Substitutions in a minibinder against UPF0179 protein DRO19_01110

The target was UPF0179 protein DRO19_01110 from Candidatus Bathyarchaeota archaeon.

Target sequence: MSRDSKSRIITLVGVKQARKGLEFLHEKPSEKCENCEYYKVCIGNLETGRVYRIIKLRDKVFPCPVHKDGVRVVEVVESEISAAINQKMALEGAVITFHLEECENASCKYRSLCFPIGLYEGDRCEIVKVEEKIECEKGLRLVAVKLKRIVAS

Starting binder sequence: QKIKNMTKKQRILEIKQNIATMSILPGEDMPNKFFFKHPKEQFELAKKGKIKEIIKFFEKQRKNVKGEDKEAFDKFLKNLKKFQ

This is the structural model for those sequences.
């Protein structure tokens, strides 16, 4: 029994984009979705601004006002996110509160780790993996990690 | 949920969304291969305000629901009955 089966979410994804392993950012729904019969399963099961990964495709396809070829039922999990955290907190298995750094260097090669897509200030996360140290130009002692957000039940 | 405060349009949509969710529910043993492929007929009944007919239809289908799906189906029926 895999860990992913307990955190599994059922949703709908455009048939042309539905493939195992695909990661996607769940964005604000189109106005066309407002009165869709499938809204609760399609939109309502996901949190806007979070990244999800397709782990299984199901055979069912339904019409969609946005996707002309329809949407397919898929199983997703919220993606683990690569992020930079303070080295002091970087212990595998630890639960931390994610904090965004104040940094104005838009050209920093590590910016996507300090300002990752899919995580926000105050998110509680488990450190799944500790990776390499980051050479921060500001002198911050940062380490790349993989984070799994903890969703309150 | 405060069903009393729903407009007619909101009520119809809520009923349709409950039916659609049931057609997609998690669980590998869900009896969707002959009941829930495309719930179009039940959507039309919802538009016509025929909630009692919808409930009666799904109550008949309950006999064919097996195993772990029974709890989910019973919750679905309970939710539909709130709209009577």
């Amino acid at each position: 029994m895999s860990r992913d089966s307990k955190s599994r979410i059922i949703t709908l994804v455009g048939v042309k984009q539905a493939r195992k392993g695909l990661e996607f950012l769940h964005e604000k729904p189109s106005e066309k979705c407002e009165n869709c019969e499938y809204y609760k399963v399609c939109i309502g099961n996901l949190e806007t601004g979070r990244v999800y990964r397709i782990i299984k495709l199901r055979d069912k396809v339904f019409p969609c006002p946005v996707h002309k070829d329809g949407v397919r039922v898929v199983e997703v999990v919220e993606s683990e996110i690569s992020a930079a955290i303070n080295q002091k907190m970087a212990l595998e298995g630890a639960v931390i509160t994610f904090h965004l750094e104040e940094c104005e260097n838009a050209s920093c090669k590590y910016r996507s780790l300090c300002f990752p897509i899919g995580l926000y200030e105050g998110d509680r996360c488990e450190i799944v993996k500790v990776e390499e140290k980051i050479e921060c130009e500001k002198g911050l002692r940062l380490v790349a990690v993989k984070l799994k957000r903890i969703v309150a039940s | 949920q405060k069903i009393k405060n729903m407009t007619k349009k909101q009520r119809i949509l809520e009923i349709k969304q409950n039916i659609a969710t049931m057609s997609i529910l998690p669980g590998e043993d869900m009896p969707n291969k002959f009941f829930f492929k495309h719930p179009k007929e039940q959507f039309e009944l919802a538009k016509k305000g025929k909630i009692k007919e919808i409930i009666k239809f799904f109550e008949k289908q309950r006999k064919n629901v097996k195993g772990e799906d029974k709890e989910a189906f019973d919750k679905f029926l309970k939710n539909l009955k709130k709209f009577q």

Every structure and every effect on binding described here was computed, not measured.

1. The mutant E68D/F76Y came out ahead of the starting design in the prediction. Both positions lay in binder helix 4, and neither had made a lasting contact. The shorter Asp68 grazed target Ser5 and Arg8, while Tyr76 remained unengaged. Elsewhere, the backbone of binder Pro26 gained a hydrogen bond to target Lys60, and binder His38 began to pack against and hydrogen-bond with target Tyr38. The benefit may therefore have been indirect. Both substitutions were carried forward.

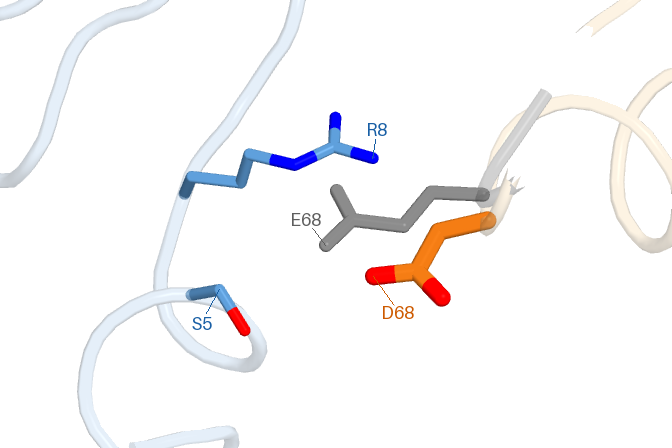
E68D near target Ser5 and Arg8, with the old binder overlaid on the new pose, the old side chain in gray, the new one in orange and target residues in blue. Throughout, dashed lines are the polar contacts of just the one model drawn; the discussion ignores those that don't recur across predictions.

2. A20L/F43L scored far below the best design so far and was dropped. Binder Ala20, in helix 1, had rested against target Glu37 and Tyr38, and binder Phe43, in helix 2, against the same glutamate. The mutant could not be placed reliably on the target. Leucine may have been too bulky for a space occupied by a methyl group, or a poor replacement for the aromatic ring.

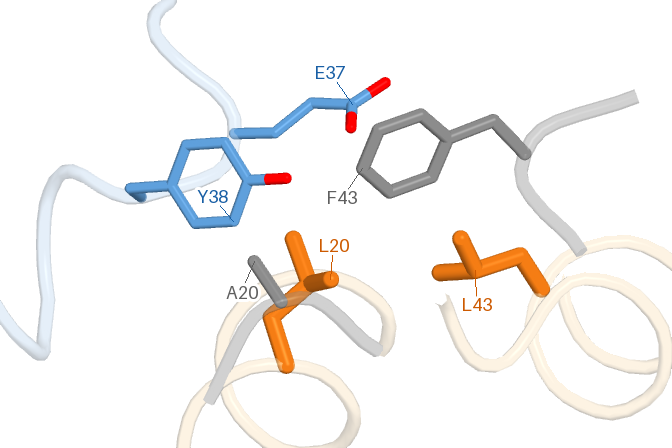
A20L/F43L beside target Glu37 and Tyr38.

3. A20V/H38I was strongly disfavored by the calculation, which found no dependable binding arrangement. Valine put a branched side chain where binder Ala20 had fitted against target Glu37 and Tyr38. In helix 2, binder His38 had touched target Tyr38 and Pro63 and formed a hydrogen bond with the tyrosine, something an isoleucine side chain cannot do. Either change could have been responsible, and neither was kept.

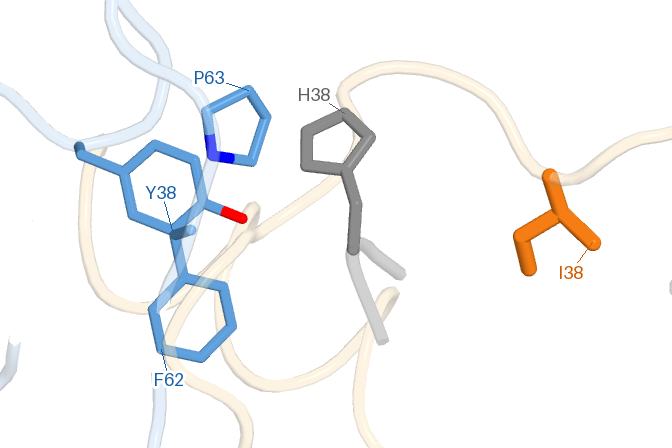
H38I overlaid on the earlier design's pose, with target Tyr38, Phe62 and Pro63.

4. T21K/L25F, both in helix 1, gave a large predicted loss. Binder Lys21 still lay against target Val41, as threonine had, and Phe25 brushed target Arg58 and Lys60 where leucine had brushed Ile10 and Arg58. The binder shifted, however: its Ala20 left target Glu37, its Ile24 left target Phe62, and its Pro26 lost the bond to target Lys60. The larger side chains may have displaced the helix, and a positive charge near target Lys40 may also have been unwelcome.

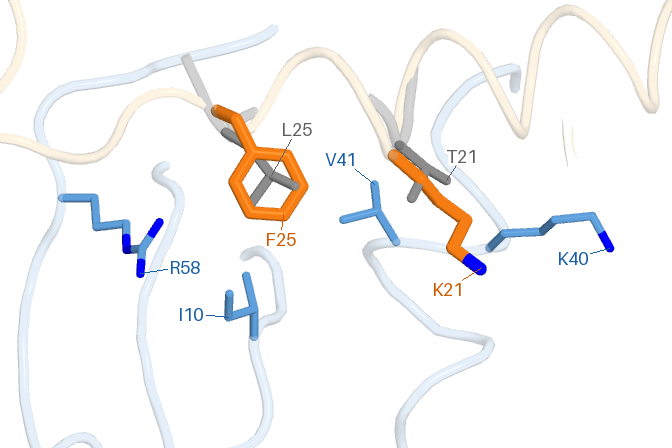
T21K/L25F with target Ile10, Lys40, Val41 and Arg58.

5. L13Y/Q17R was predicted to be strongly deleterious, and no trustworthy complex emerged. In helix 1, binder Leu13 had leaned on target Asn35, while binder Gln17 had packed against target Glu37 and Lys40 and hydrogen-bonded to the target backbone at Cys36. Such a bond demands a particular reach and angle. Arginine, longer and carrying the same charge as the nearby lysine, plausibly fitted badly, although the tyrosine may have contributed.

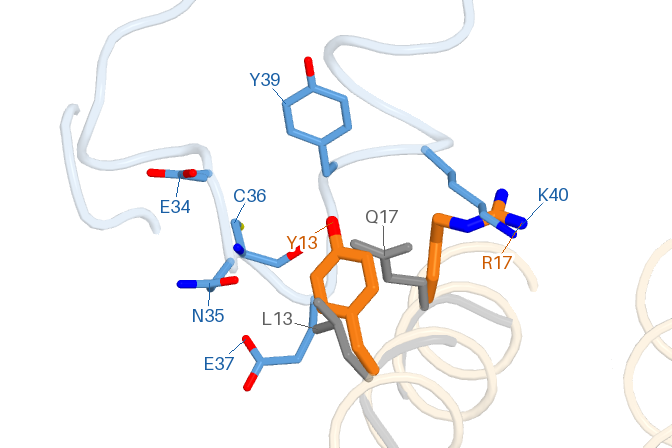
L13Y/Q17R overlaid on the earlier design's pose, near target Asn35, Cys36, Glu37 and Lys40.

6. E28S/H38R came out behind the best design so far in the prediction. The binder's loop position 28 merely exchanged a faint contact with target Lys60 for one with target Arg58. Binder Arg38 made no lasting contact, giving up histidine's hydrogen bond to target Tyr38 and its packing on that residue and Pro63. This seemed the likelier cause, though removing a negative charge near basic target residues could also have mattered.

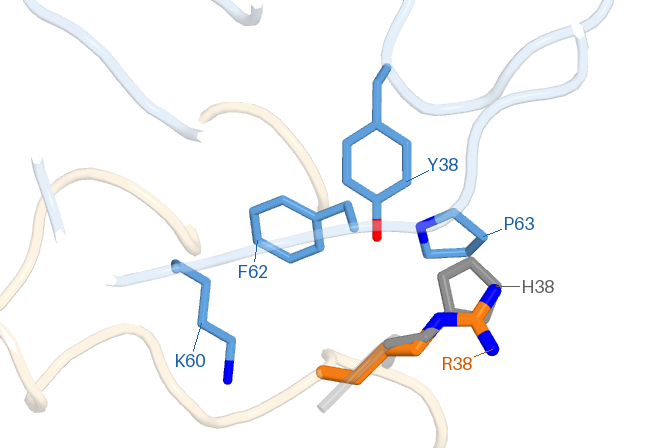
H38R with target Tyr38, Lys60, Phe62 and Pro63.

7. For L25M/H38R, the predicted loss was large. Binder Arg38 only skimmed target Pro63 and again failed to engage target Tyr38. Binder Met25 grazed target Lys60 in place of Ile10 and Arg58. Two losses sharing H38R cast suspicion on the arginine, but its partner differed each time, and these faint contacts did not explain why this loss was greater.

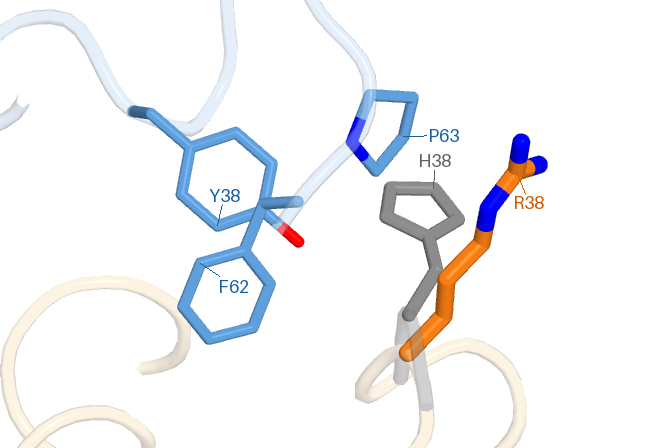
H38R beside target Tyr38, Phe62 and Pro63.

8. Q17Y/I24W/F36Y scored far below the best design so far, with no reliable placement on the target. Binder Ile24, in helix 1, had nestled into a hydrophobic patch of target Ile10, Val41, Phe62 and Val73, where tryptophan may have been too large. The mutant also replaced binder Gln17, with its bond to the target backbone, and added a hydroxyl to binder Phe36 in helix 2, which had lain against target Lys60. The three effects could not be separated.

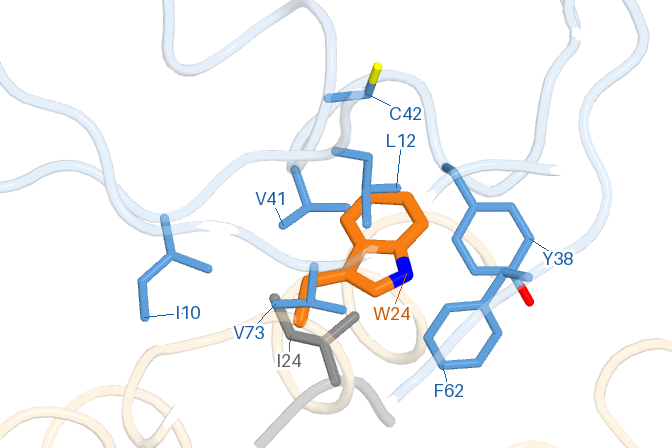
I24W overlaid on the earlier design's pose, among target Ile10, Leu12, Tyr38, Val41, Phe62 and Val73.

9. P39L/A72S was favored by the calculation. In helix 2, binder Pro39 had only grazed target Tyr38 and Phe62, whereas Leu39 packed against that tyrosine, a suitable partner for a longer nonpolar side chain. Binder Ser72, in helix 4, was as unengaged as alanine had been. Binder Asn32 gained packing and a hydrogen bond with target Lys60, and the backbone of binder Ile24 bonded to target Arg58. In exchange, the hydrogen bonds from binder Pro26 and His38 disappeared, and binder Ala20 left target Glu37. Both substitutions joined the best design so far.

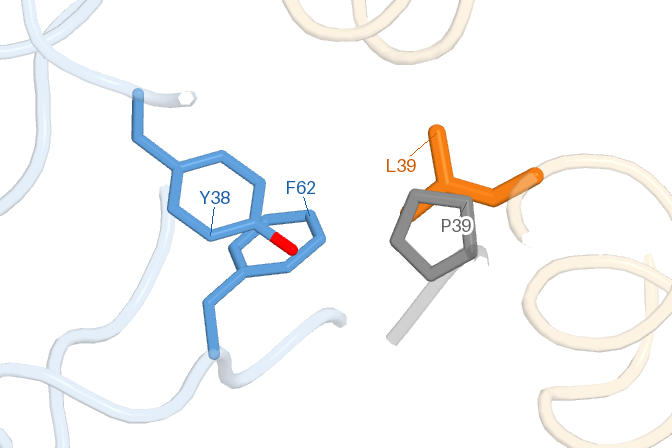
P39L with target Tyr38 and Phe62.

10. L13Y/F36L came out far behind in the prediction. Binder Tyr13 kept the contact with target Asn35 and added a hydrogen bond to the target backbone at Cys36. Binder Phe36, however, had by now settled against target Phe62, and leucine managed only a light touch on target Val61. Binder Asn32 also abandoned target Lys60 for the backbone of Val61. The new hydrogen bonds apparently did not compensate for the lost aromatic and lysine contacts.

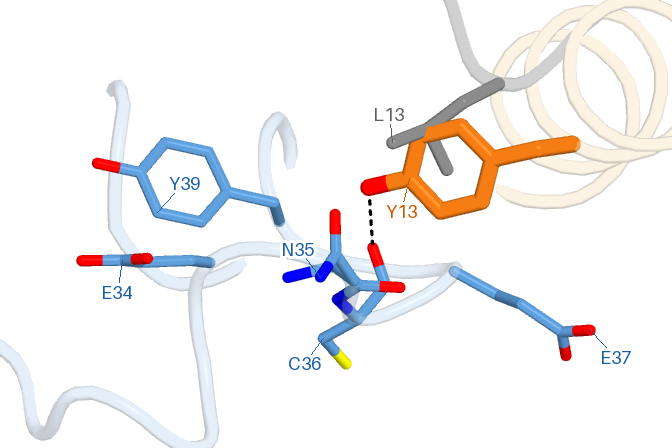
L13Y near target Glu34, Asn35, Cys36, Glu37 and Tyr39.

11. The calculation strongly disfavored T21Q/F35Q. Binder Gln21 reached target Lys40 as well as Val41. In helix 2, binder Gln35 retained phenylalanine's contact with target Lys60 but not that with target Phe62, and binder Asn32 lost its hydrogen bond. Gains elsewhere, including a salt bridge from binder Lys16 to target Glu37, did not rescue the mutant. Trading an aromatic ring for a polar amide beside a hydrophobic surface was a plausible cost, as was lengthening residue 21.

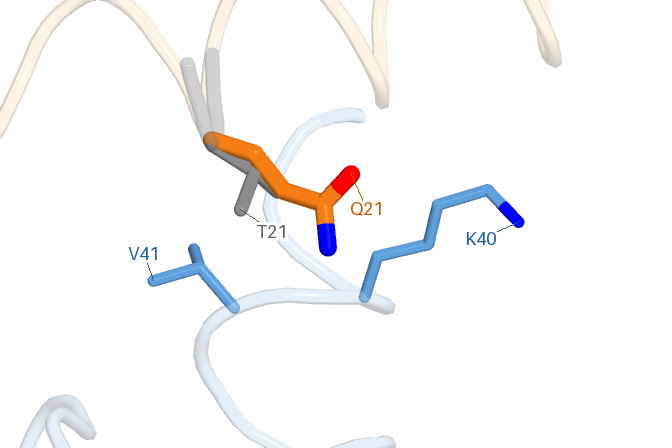
T21Q with target Lys40 and Val41.

12. L39Q/D68E was predicted to be highly deleterious. Binder Gln39 replaced leucine's packing on target Tyr38 with a hydrogen bond. Binder Glu68 engaged target Arg8 through packing, a salt bridge and a backbone hydrogen bond, but also approached the like charge of target Glu75. Binder Glu28 gained a salt bridge to target Arg58. Repulsion and lost nonpolar packing may have outweighed these additions, but the contacts did not readily explain so large a loss.

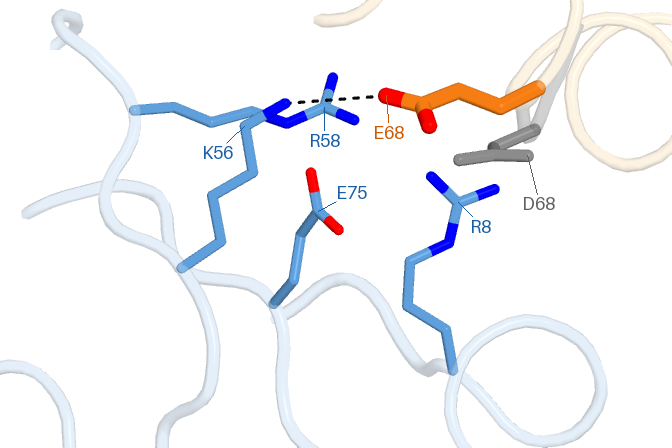
D68E with target Arg8, Lys56, Arg58 and Glu75, the old binder overlaid on the new pose.

13. T21F/G27E brought a large predicted loss and left the binder's position uncertain. Phenylalanine demanded much more room than binder Thr21 had occupied against target Val41, in keeping with the earlier losses involving longer side chains there. Binder Gly27, in the loop, had only brushed target Arg58. Glutamate might have complemented that charge, but glycine permits backbone angles that the loop may have needed.

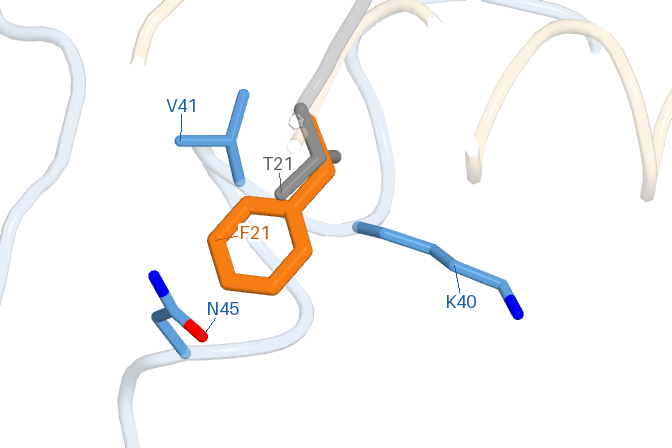
T21F near target Lys40, Val41 and Asn45.

14. N18F/P26A/F34K scored above the best design so far. In helix 1, binder Asn18 had scarcely reached target Lys40, whereas Phe18 packed against it, a reasonable pairing because much of a lysine side chain is hydrocarbon. Binder positions 26, in helix 1, and 34, in helix 2, made no lasting contact before or after. Binder Glu28 gained a salt bridge to target Arg58 while nearing target Glu75, binder Tyr76 hydrogen-bonded to target Asn45, and binder Ile24 lost its backbone bond. Credit could not be assigned to any one substitution, and all three were carried forward.

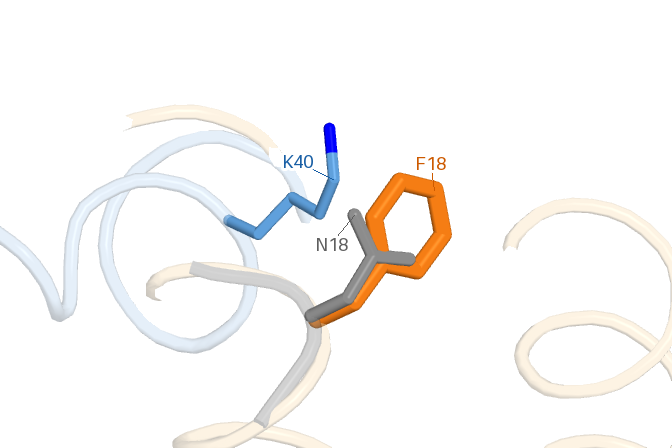
N18F beside target Lys40.

15. E14Q/F36Y was predicted to be roughly neutral and was not adopted. In helix 1, the salt bridge from binder Glu14 to target Lys40 became a hydrogen bond from glutamine. Binder Tyr36 preserved the ring packing on target Phe62 and added a bond to the backbone of target Val61, while binder Leu39 also reached that phenylalanine. Either both conservative changes were tolerated, or a gain at one offset a loss at the other.

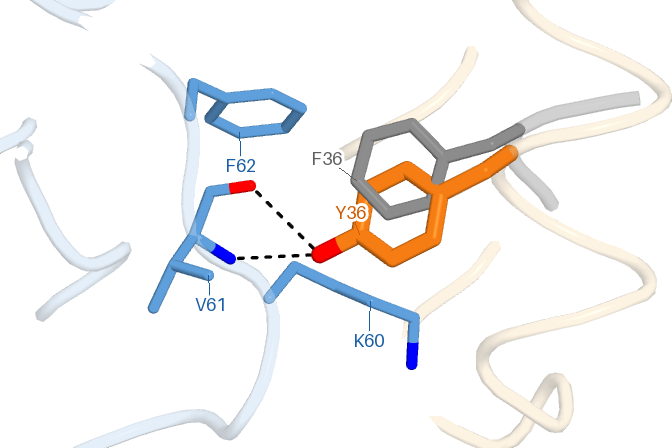
F36Y with target Lys60, Val61 and Phe62.

16. Q17I/N32W/D69W fell far behind in the prediction, and the binder adopted a different pose. Binder Ile17 lost glutamine's bond to the backbone of target Cys36. Binder Trp32 spread over target Tyr38, Lys60, Phe62 and Pro63 without asparagine's hydrogen bond. In helix 4, binder Trp69 covered a broad target surface including Ile10, Arg58 and Val73, but forfeited aspartate's salt bridges to target Arg8 and Arg58. Extensive packing seemed a poor substitute for these specific polar pairings.

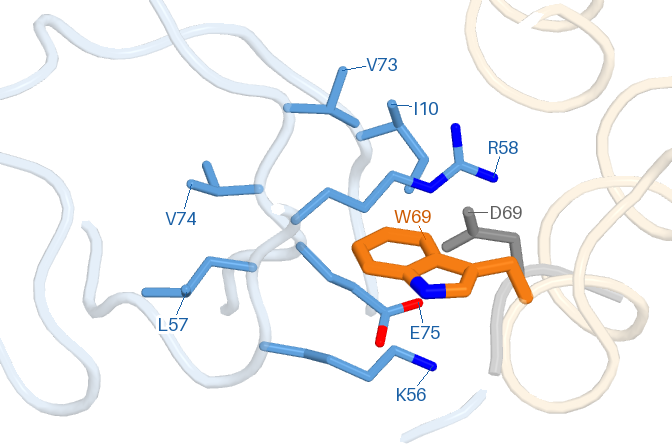
D69W among target Ile10, Lys56, Arg58, Val73 and Glu75, the old binder overlaid on the new pose.

17. Q17I/T21Y was heavily disfavored by the calculation. Binder Gln17 and Thr21 had been hydrogen-bonded to the target backbone at Cys36 and Val41, respectively, and both bonds vanished. Binder Ile17 kept only target Lys40, while binder Tyr21 reached target Ile10 and bonded to target Asn45. The binder slid, its Leu13 and Lys16 leaving target Glu37. This suggested that the two backbone bonds had helped hold helix 1 in register.

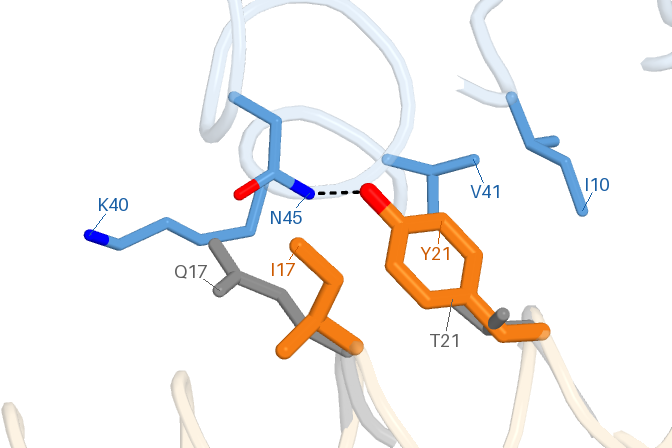
Q17I/T21Y with target Ile10, Lys40, Val41 and Asn45, the old binder overlaid on the new pose.

18. F18I/E28P/D68E scored far below the best design so far and yielded no convincing complex. Isoleucine removed the binder ring that had rested on target Lys40. Proline eliminated the salt bridges from binder Glu28 to target Lys56 and Arg58 and probably constrained the loop. Glutamate lengthened binder Asp68, which had hydrogen-bonded to target Ser5. Any of these changes could have contributed.

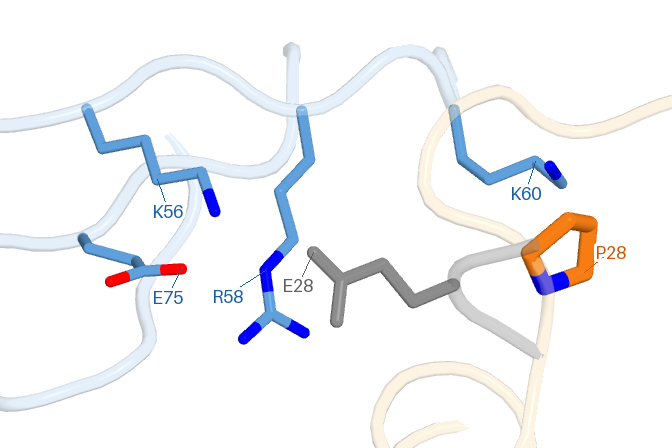
E28P overlaid on the earlier design's pose, with target Lys56, Arg58, Lys60 and Glu75.

The best design overall was mutant 14, which carried N18F/P26A/F34K/P39L/E68D/A72S/F76Y relative to the start. It came out far ahead of the starting design in the prediction, and its interface was modelled with confidence.

Final binder sequence: QKIKNMTKKQRILEIKQFIATMSILAGEDMPNKKFFKHLKEQFELAKKGKIKEIIKFFEKQRKNVKGDDKESFDKYLKNLKKFQ

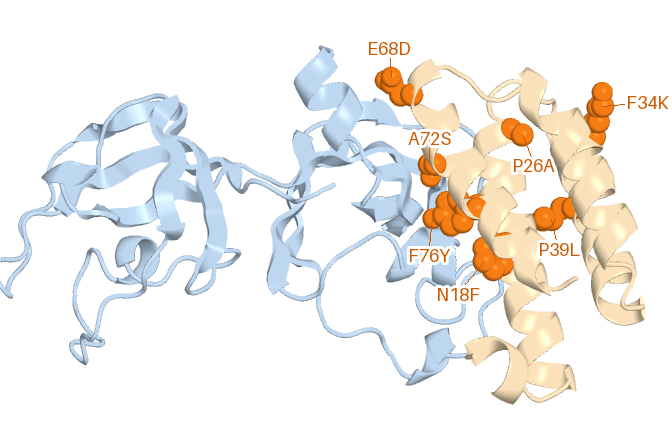
The whole final complex, with the target in pale blue, the binder in pale orange and the side chains that differ from the start as orange spheres.

The predictions favored a binder whose helix 1 fitted closely along the target from Asn35 to Val41. On the binder, this meant polar Gln17 and compact Thr21 bonding to the target backbone, a small Ala20 against target Tyr38, and aliphatic Ile24 on the target's hydrophobic Val41, Phe62 and Val73. Binder Leu13 and Leu25 extended the packing, while binder Glu14 and Phe18 offered target Lys40 an opposite charge and a ring. In helix 2, the favored arrangement had aromatic rings at binder positions 35 and 36 against target Phe62, binder Asn32 bonding to target Lys60, and binder Phe43 against target Glu37. The binder's acidic Glu28 and Asp69 complemented target Arg8, Lys56 and Arg58, and its short Asp68 reached target Ser5.

The calculation disfavored mutants that enlarged binder positions 13, 20, 21 or 24, replaced Gln17, removed the rings at 35 or 36, removed the acids at 28 or 69, or restored glutamate at 68. Because substitutions always came in groups, these preferences remained inferences. Overall, the predictions favored snug, chemically matched side chains, and disfavored extra bulk that bought new contacts at the expense of established ones.